Antibody Fv design against a DUF1289 domain-containing protein

The target is a DUF1289 domain-containing protein from unclassified Gammaproteobacteria.

Target sequence: MSVLSPCISVCLHDPATDYCYGCGRTRAEIQTWKSPQTDQEWKTKNLEEIKARLSGFQHEAFERSYAYKKKHGVSPIKELKLKGEYK

Starting Fv, with the heavy chain (HC) and light chain (LC) each numbered sequentially: VH: QVQLVQSGAEVKKPGESVKVSCKASGYTFTDYNIHWVRQAPGQGLEWMGWINTKVGYTQYNEKFKGRVTITADKSTSTAYMELSSLRSEDTAVYYCARDNYYLDYWGQGTTVTVSS VL: DIQMTQSPSSLSASVGDRVTITCKASQNIMEGLAWYQQKPGKAPKLLISSASRLQSGVPSRFSGSGSGTDFTLTISSLQPEDFATYFCQQAFSYRHTFGQGTKVEIK

Predicted complex (target, then binder):
Amino acid sequence: MSVLSPCISVCLHDPATDYCYGCGRTRAEIQTWKSPQTDQEWKTKNLEEIKARLSGFQHEAFERSYAYKKKHGVSPIKELKLKGEYK
Amino acid sequence: QVQLVQSGAEVKKPGESVKVSCKASGYTFTDYNIHWVRQAPGQGLEWMGWINTKVGYTQYNEKFKGRVTITADKSTSTAYMELSSLRSEDTAVYYCARDNYYLDYWGQGTTVTVSS
Amino acid sequence: DIQMTQSPSSLSASVGDRVTITCKASQNIMEGLAWYQQKPGKAPKLLISSASRLQSGVPSRFSGSGSGTDFTLTISSLQPEDFATYFCQQAFSYRHTFGQGTKVEIK
Repeated sequence: MSVLSPCISVCLHDPATDYCYGCGRTRAEIQTWKSPQTDQEWKTKNLEEIKARLSGFQHEAFERSYAYKKKHGVSPIKELKLKGEYK
Repeated sequence: QVQLVQSGAEVKKPGESVKVSCKASGYTFTDYNIHWVRQAPGQGLEWMGWINTKVGYTQYNEKFKGRVTITADKSTSTAYMELSSLRSEDTAVYYCARDNYYLDYWGQGTTVTVSS
Repeated sequence: DIQMTQSPSSLSASVGDRVTITCKASQNIMEGLAWYQQKPGKAPKLLISSASRLQSGVPSRFSGSGSGTDFTLTISSLQPEDFATYFCQQAFSYRHTFGQGTKVEIK
């Protein structure tokens, strides 16, 4: 089964590290996730790597949002955007 | 016991810079973010920014655009906040606080006075 | 950024009173809200996280409720040590904001 994308619809990157504030991935890692040739073992490993980049409220926000996405098919931020309730 | 100890009070002139330190002890420094929050005399709390002490992410309040820099030194378990181009309205108490989801431990505060 | 508006800005109350403070967010923040207490000359103290989760060591007379845009801090029976300023804070977005504060004074 495919590993669910860690994108939680933040889509903002720190200019010094290139890590996404939401999911912790670099732009290069995001492209790797999109490639049909990327295997599920790599995706599972990368999930552990990005969690190690998050702490405090970032880590909590990611874990909550990813669990929500598994259950509802969209992240909480994406859902708010679709409802017109996110600025 | 978690403790955040800040550097001492500063008196500055307009146009100068100030750098406040926040030394953490009693926990693993790189497991938590550090926030900076200021409070002008008689006013409310104003969030300035945070740093992820593990990998160096930063996010800032846009009000301070380009004037605030938050850094961390893992080897000394110390966070820093530098505010440049000081103005009289920057007179405030500056706090550091640990992010364990929310701001659960705070430093004692550092008074910065900006006067000509 | 997300604006946090507290009401009232100040209130006077007596020991034993039930006190209610509200905080309104300019957009849906789900449960991403905390409450802080600050006494003069002191750093703020975290009381409630995630809208309703009482911090360890905080008396049970404090409670929080709400979700989305409207949040409430309640002190069920005000004590002398509760005269302070209370702040809400959203941590839903990556740029945090505080409410302007509510000062609770002795009547």

The structures and binding outcomes described here are all computational predictions, not measurements.

The first step changes HC Trp50 to Phe in CDR-H2 and comes out far behind the starting design in the prediction. The tryptophan lies against target Tyr21, Phe57 and Gln58, whereas the phenylalanine variant cannot be placed reliably on the target. The smaller ring probably covers too little of this largely aromatic patch. The starting design remains the incumbent, the best design so far.

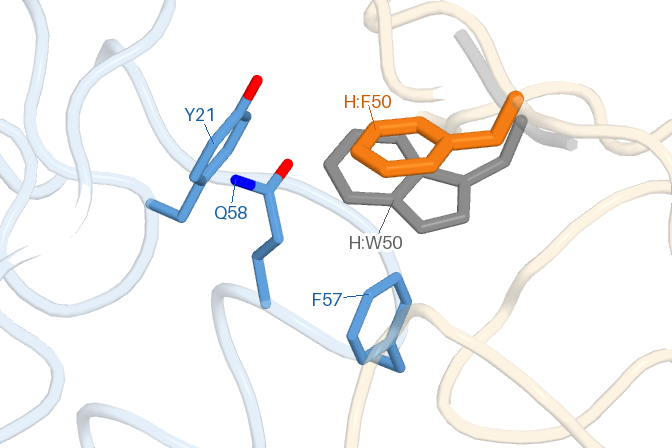
HC Trp50 to Phe, overlaid on the earlier pose, with the old side chain gray, the new one orange, and target Tyr21, Phe57 and Gln58 blue. Here and below, any dashes link polar atoms that lie close in one sampled model; the text follows the consensus of the predictions, so the two can differ.

Changing LC Gln27 to Tyr in CDR-L1 is predicted to be neutral. The glutamine only grazes Glu85, Tyr86 and Lys87 at the target's C terminus. The variant adopts a different pose, in which the tyrosine brushes target Leu12 and Tyr21. Neither side chain makes a firm contact, and the change is not kept.

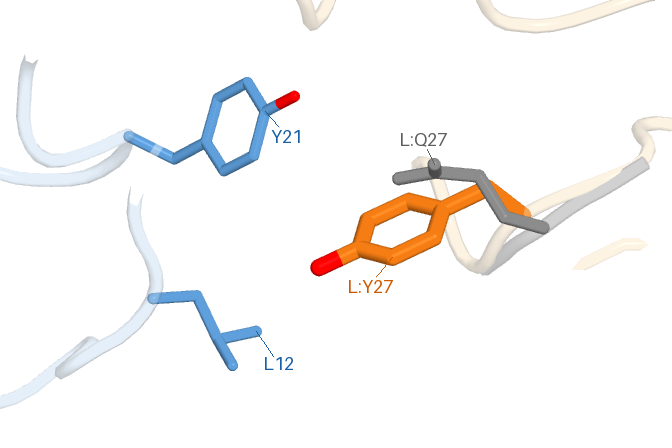
LC Gln27 to Tyr near target Leu12 and Tyr21, with the old binder overlaid on the new pose.

LC Ala91 to Thr, in CDR-L3, comes out level with the incumbent in the prediction. Both residues scarcely reach target Phe57. Elsewhere, target Lys87 gains a hydrogen bond from the LC Ser26 backbone and a contact with LC Gln27, but these bring no evident advantage. The incumbent stays.

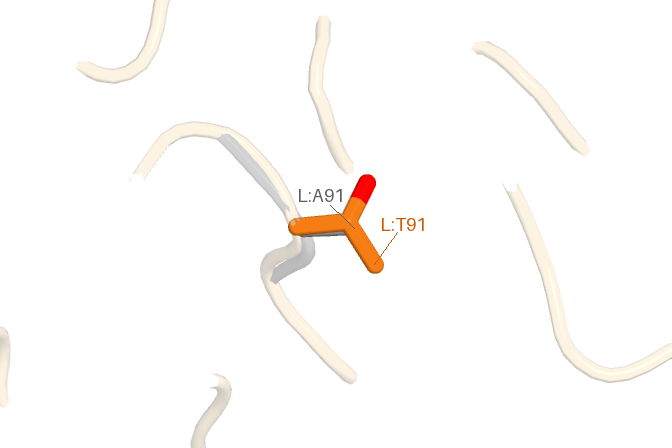
LC Ala91 to Thr, with no target residue close enough to draw.

The next step, LC Met30 to Leu in CDR-L1, is predicted to strengthen binding. The methionine rests on target Pro76, while the leucine sits against Leu80, a turn further along the same helix. The contact remains hydrophobic, and the branched, less flexible leucine may fit this surface at a lower cost in lost motion. This variant becomes the incumbent.

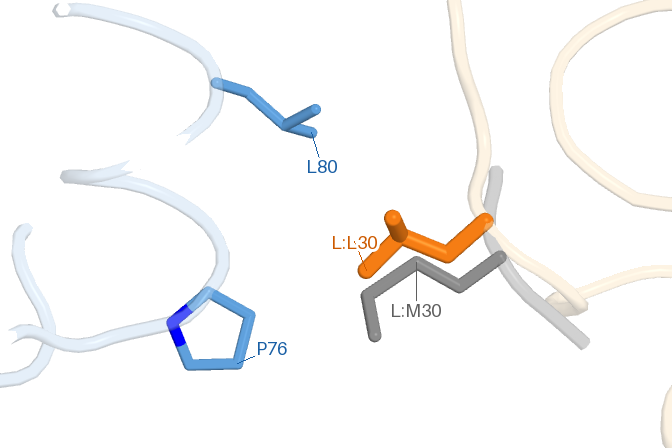
LC Met30 to Leu beside target Pro76 and Leu80.

HC Tyr57 to Arg in CDR-H2, together with HC Asp99 to Met in CDR-H3, is predicted to be strongly deleterious. In the incumbent, HC Tyr57 contacts target Tyr19, Cys20, Tyr21 and Gln58 and hydrogen-bonds to the Cys20 backbone. HC Asp99 sits against target Gly56 and Phe57 and bonds to the Phe57 backbone. The variant has no dependable pose. Methionine cannot reproduce the aspartate's hydrogen bond, which may matter, but the step does not separate the two changes. Both are dropped.

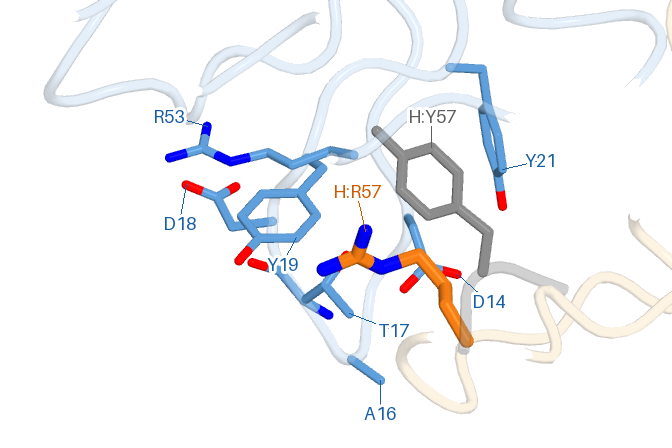
HC Tyr57 to Arg, overlaid on the earlier pose, among target residues including Asp14, Tyr19, Tyr21 and Arg53.

Pairing HC Asp31 to Ser in CDR-H1 with LC Ala91 to Gln gives a design that comes out ahead in the prediction. HC position 31 stays at the fringe of target Ser55 and Gly56, though it loses its negative charge. The longer LC Gln91 now presses against target Phe57, which alanine and threonine hardly reached. The added packing is a plausible cause, but either change could contribute. Both are carried forward.

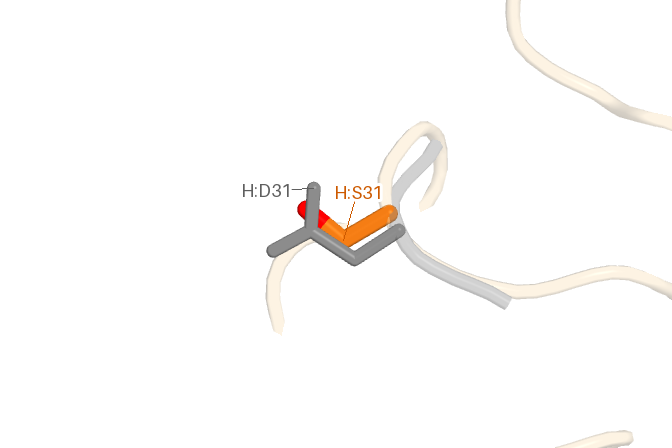
HC Asp31 to Ser, with no target residue near enough to show.

HC Asn33 to His in CDR-H1, combined with HC Thr58 to Ile in CDR-H2, is predicted to weaken binding greatly. The asparagine hydrogen-bonds to both the backbone and side chain of target Ser55, and the threonine's backbone bonds to target Asp14 and Tyr21. The variant docks differently: the histidine leans on Ser55 and bonds to the target Leu54 backbone, while the isoleucine has no consistent partner. Either change could have displaced the binder, and neither is kept.

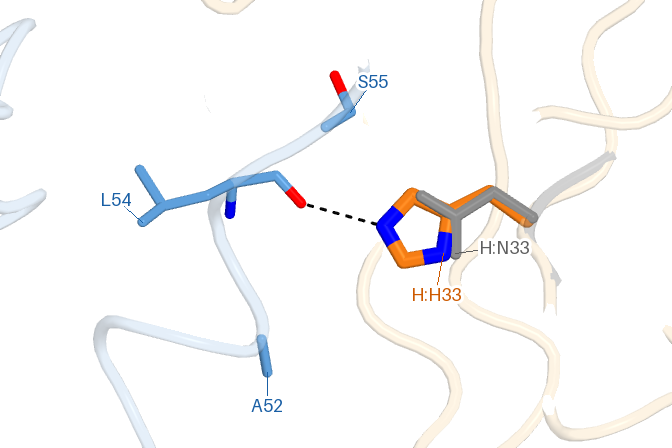
HC Asn33 to His near target Ala52, Leu54 and Ser55, with the old binder overlaid on the new pose.

With HC Asp99 to Tyr and LC Tyr94 to Asp, the design falls far behind in the prediction. Both original residues touch target Phe57, and LC Tyr94, in CDR-L3, also covers target Val10 and Tyr21. No reliable complex emerges for the variant. A bulky ring at a tight backbone contact and a charge against a hydrophobic patch are both plausible liabilities. The incumbent is unchanged.

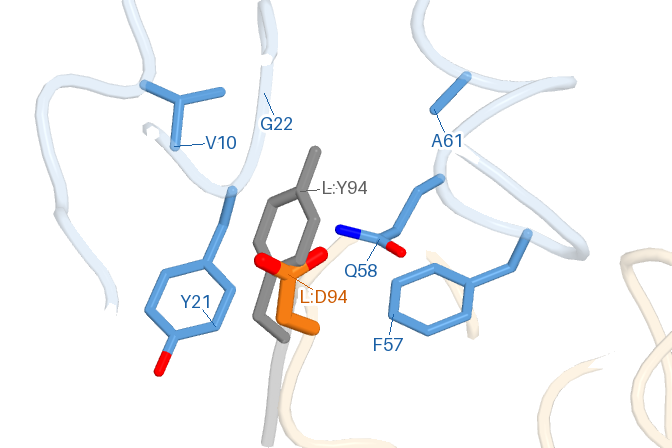
LC Tyr94 to Asp, overlaid on the earlier pose, among target residues including Val10, Tyr21 and Phe57.

HC Asn33 to His, now made alone, is predicted to be strongly deleterious. The asparagine's hydrogen bonds to target Ser55 give way to a model with no well-defined binding position. The histidine is thus enough to cause a large loss without any change at HC Thr58, perhaps because its larger ring cannot match the geometry of the short amide. Asparagine is retained.

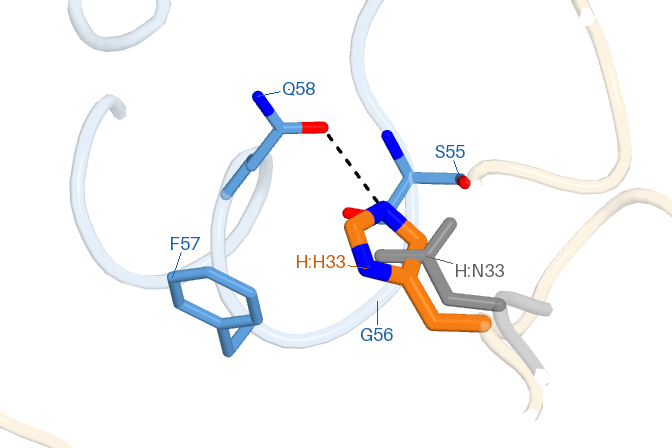
HC Asn33 to His with target Ser55, Gly56, Phe57 and Gln58.

Changing LC Ser93 to Gly in CDR-L3 is predicted to be beneficial. Serine and glycine each make only glancing contact with target Phe57, so the contacts do not explain the gain. One possibility is that glycine's backbone freedom helps seat its neighbours, LC Phe92 and Tyr94. The variant becomes the incumbent.

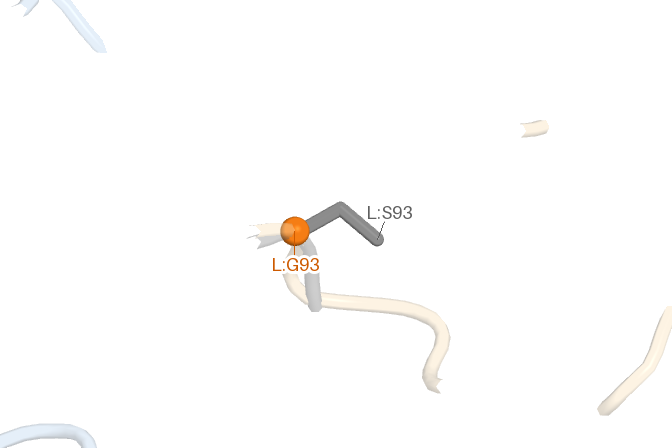
LC Ser93 to Gly, with no target residue within drawing range.

LC Tyr94 to Trp comes out far behind in the prediction. The tyrosine contacts target Val10, Tyr21, Gly22 and Phe57. Tryptophan keeps these, adds target Ile8 and Ala61, and hydrogen-bonds to the Tyr21 backbone. However, HC Tyr57 loses its hold on target Cys20 and Leu54 and bonds instead to Gln58 and the Arg53 backbone. The larger ring may win its local contacts by disturbing the fit nearby, and it is not kept.

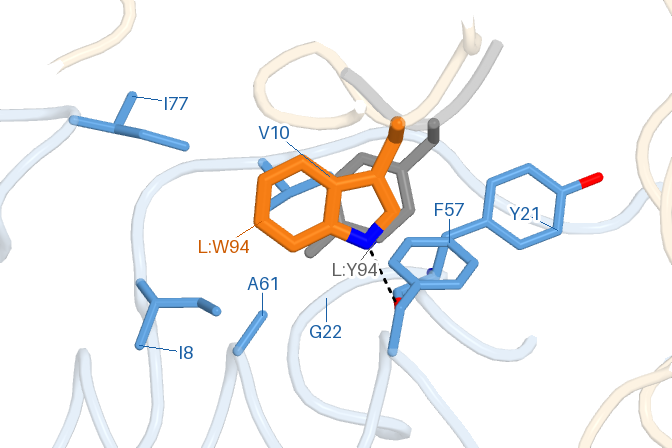
LC Tyr94 to Trp among target Ile8, Val10, Tyr21, Gly22, Phe57, Ala61 and Ile77.

HC Asn33 to Tyr is predicted to weaken binding sharply. The tyrosine gives up the bonds to target Ser55 and reaches Phe57 and Gln58, hydrogen-bonding to the latter. The pose shifts, and HC Asn52 loses its bonds to target Arg53, Ser55 and Gln58. New contacts from HC Tyr101 and Tyr102 apparently do not make up for this disrupted polar network. The incumbent stands.

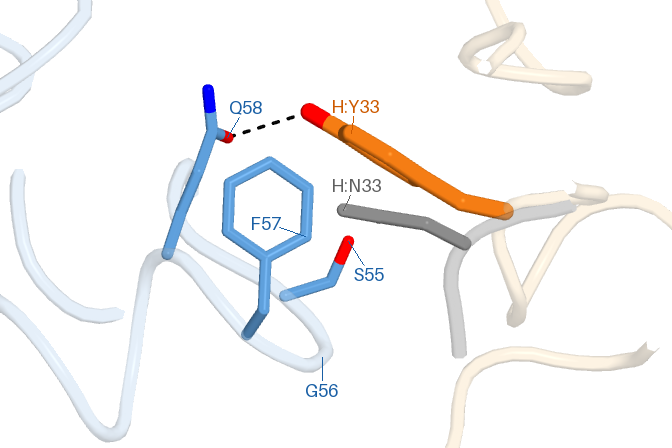
HC Asn33 to Tyr with target Ser55, Gly56, Phe57 and Gln58.

The step from HC Thr58 to Tyr is predicted to be highly deleterious. The backbone at this position keeps its hydrogen bond to target Tyr21 but loses the one to Asp14. Next door, HC Tyr57 again trades target Cys20 and Leu54 for bonds to Arg53 and Gln58. This suggests that a bulky side chain can upset contacts made through the backbone. Threonine stays.

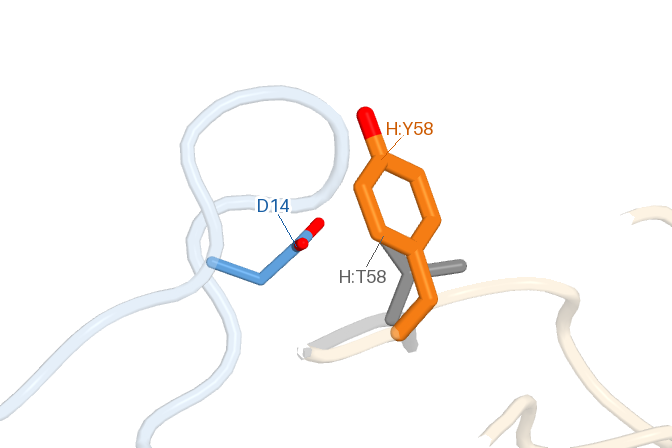
HC Thr58 to Tyr beside target Asp14.

LC Gln27 to Leu puts the design far behind in the prediction. In this incumbent, the glutamine hydrogen-bonds to the backbone of target Lys87, whereas leucine rests against Tyr86. Distant contacts also rearrange: despite some gains, HC Trp50 loses target Tyr21, HC Val55 loses Arg53, and HC Tyr57 loses its bond to Cys20. The earlier, neutral tyrosine replaced a glutamine that lacked the Lys87 bond, so tolerance here may depend on the surrounding design. The change is dropped.

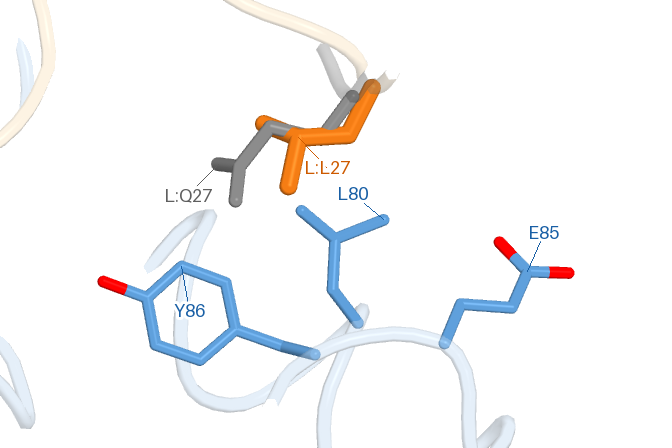
LC Gln27 to Leu near target Leu80, Glu85 and Tyr86, with the old binder overlaid on the new pose.

HC Asn33 to Gln is predicted to weaken binding, though less than histidine or tyrosine. Glutamine keeps the bond to the target Ser55 backbone, loses the one to its side chain, and reaches on to bond with Gln58 and the Phe57 backbone. Other contacts appear, including a backbone bond between HC Ser31 and target Gly56, but HC Tyr57 leaves target Cys20 and Leu54. Even one extra methylene seems too much for this site, and asparagine is kept.

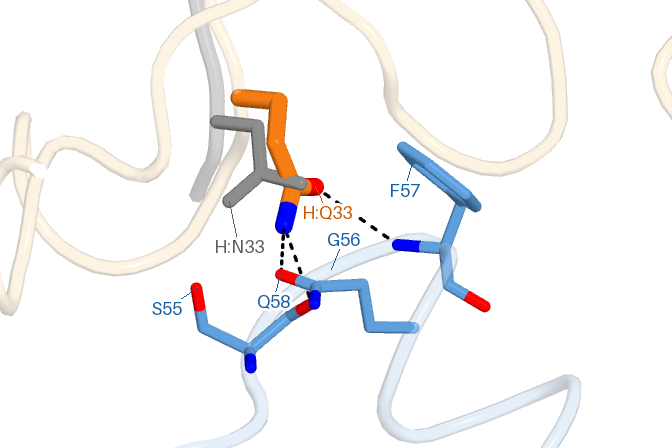
HC Asn33 to Gln with target Ser55, Gly56, Phe57 and Gln58.

HC Lys54 to Gln in CDR-H2, made with HC Asp99 to Glu, comes out far behind in the prediction. The original residues hydrogen-bond to the target backbone at Ala52 and Phe57, respectively, and the variant's placement is too uncertain to assign contacts. Glutamate preserves the charge but may be too long, although loss of the lysine could equally be responsible. Neither change is kept.

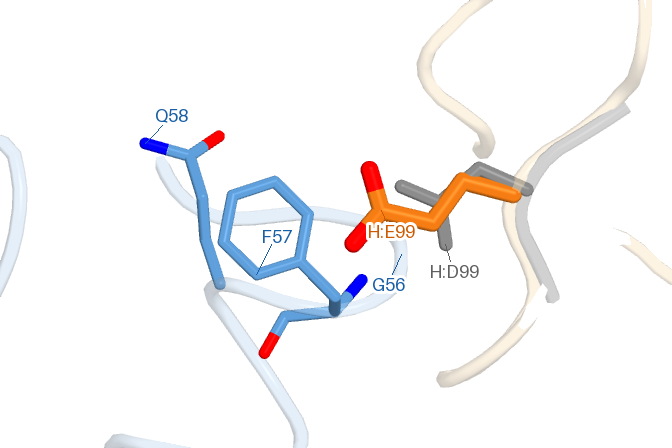
HC Asp99 to Glu, overlaid on the earlier pose, with target Gly56, Phe57 and Gln58.

HC Tyr57 to Asn is predicted to be neutral. The tyrosine spans target Asp14, Tyr19, Cys20, Tyr21, Leu54 and Gln58 and bonds to the Cys20 backbone. Asparagine retains only Asp14 and Tyr21, while HC Asn33 gains a possibly compensating bond to target Gln58. The Cys20 contact therefore looks dispensable, and its loss in earlier steps may signal a disturbed fit more than cause one. The incumbent is retained.

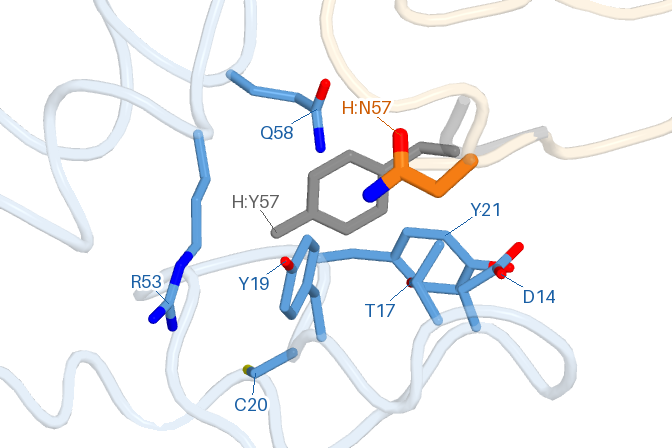
HC Tyr57 to Asn among target Asp14, Thr17, Tyr19, Cys20, Tyr21, Arg53 and Gln58.

The best design carries HC Asp31 to Ser, LC Met30 to Leu, LC Ala91 to Gln and LC Ser93 to Gly. It comes out far ahead of the starting Fv in the prediction, and its interface is modelled with confidence.

Final sequence: VH: QVQLVQSGAEVKKPGESVKVSCKASGYTFTSYNIHWVRQAPGQGLEWMGWINTKVGYTQYNEKFKGRVTITADKSTSTAYMELSSLRSEDTAVYYCARDNYYLDYWGQGTTVTVSS VL: DIQMTQSPSSLSASVGDRVTITCKASQNILEGLAWYQQKPGKAPKLLISSASRLQSGVPSRFSGSGSGTDFTLTISSLQPEDFATYFCQQQFGYRHTFGQGTKVEIK

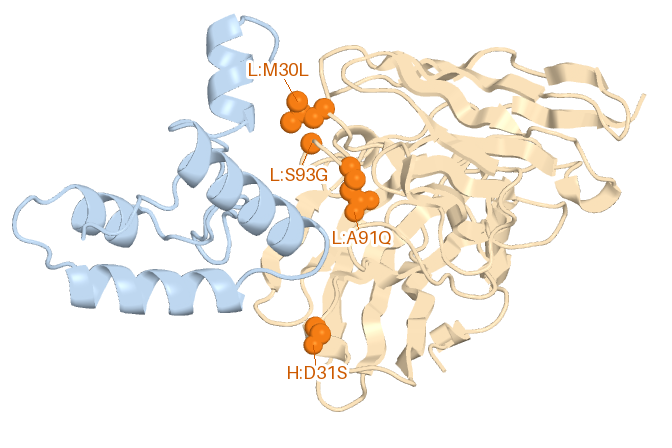
The whole final complex, with the target pale blue, the binder pale orange, and side chains that differ from the start as orange spheres.

The predictions favor a binder that surrounds target Phe57 and Tyr21 with rings. HC Trp50 and LC Tyr94 touch both, while LC His96 and HC Tyr101 also meet Phe57, the latter bonding to target Arg64 as well. Ring size appears to matter in both directions, since Phe at HC 50 and Trp at LC 94 are strongly disfavored.

Along target Ala52 to Gln58, the predictions favor keeping the short polar side chains of HC Asn33, Asn52 and Asp99. The evidence is clearest at HC 33, where every larger replacement tried falls behind. HC Asp99 is changed only in pairs, always with a large predicted loss, and the case for HC Asn52 rests on its contacts. HC Thr58 is best kept for its backbone bonds to target Asp14 and Tyr21, and LC Gln27 where it bonds to target Lys87.

The predicted gains come from positions that start with little contact: a leucine at LC 30 facing target Leu80, a glycine at LC 93, and glutamine at LC 91 together with serine at HC 31. HC 57 accepts either tyrosine or asparagine. The predictions argue against adding bulk at HC 33, HC 58 or LC 94, even when the larger side chain touches more of the target.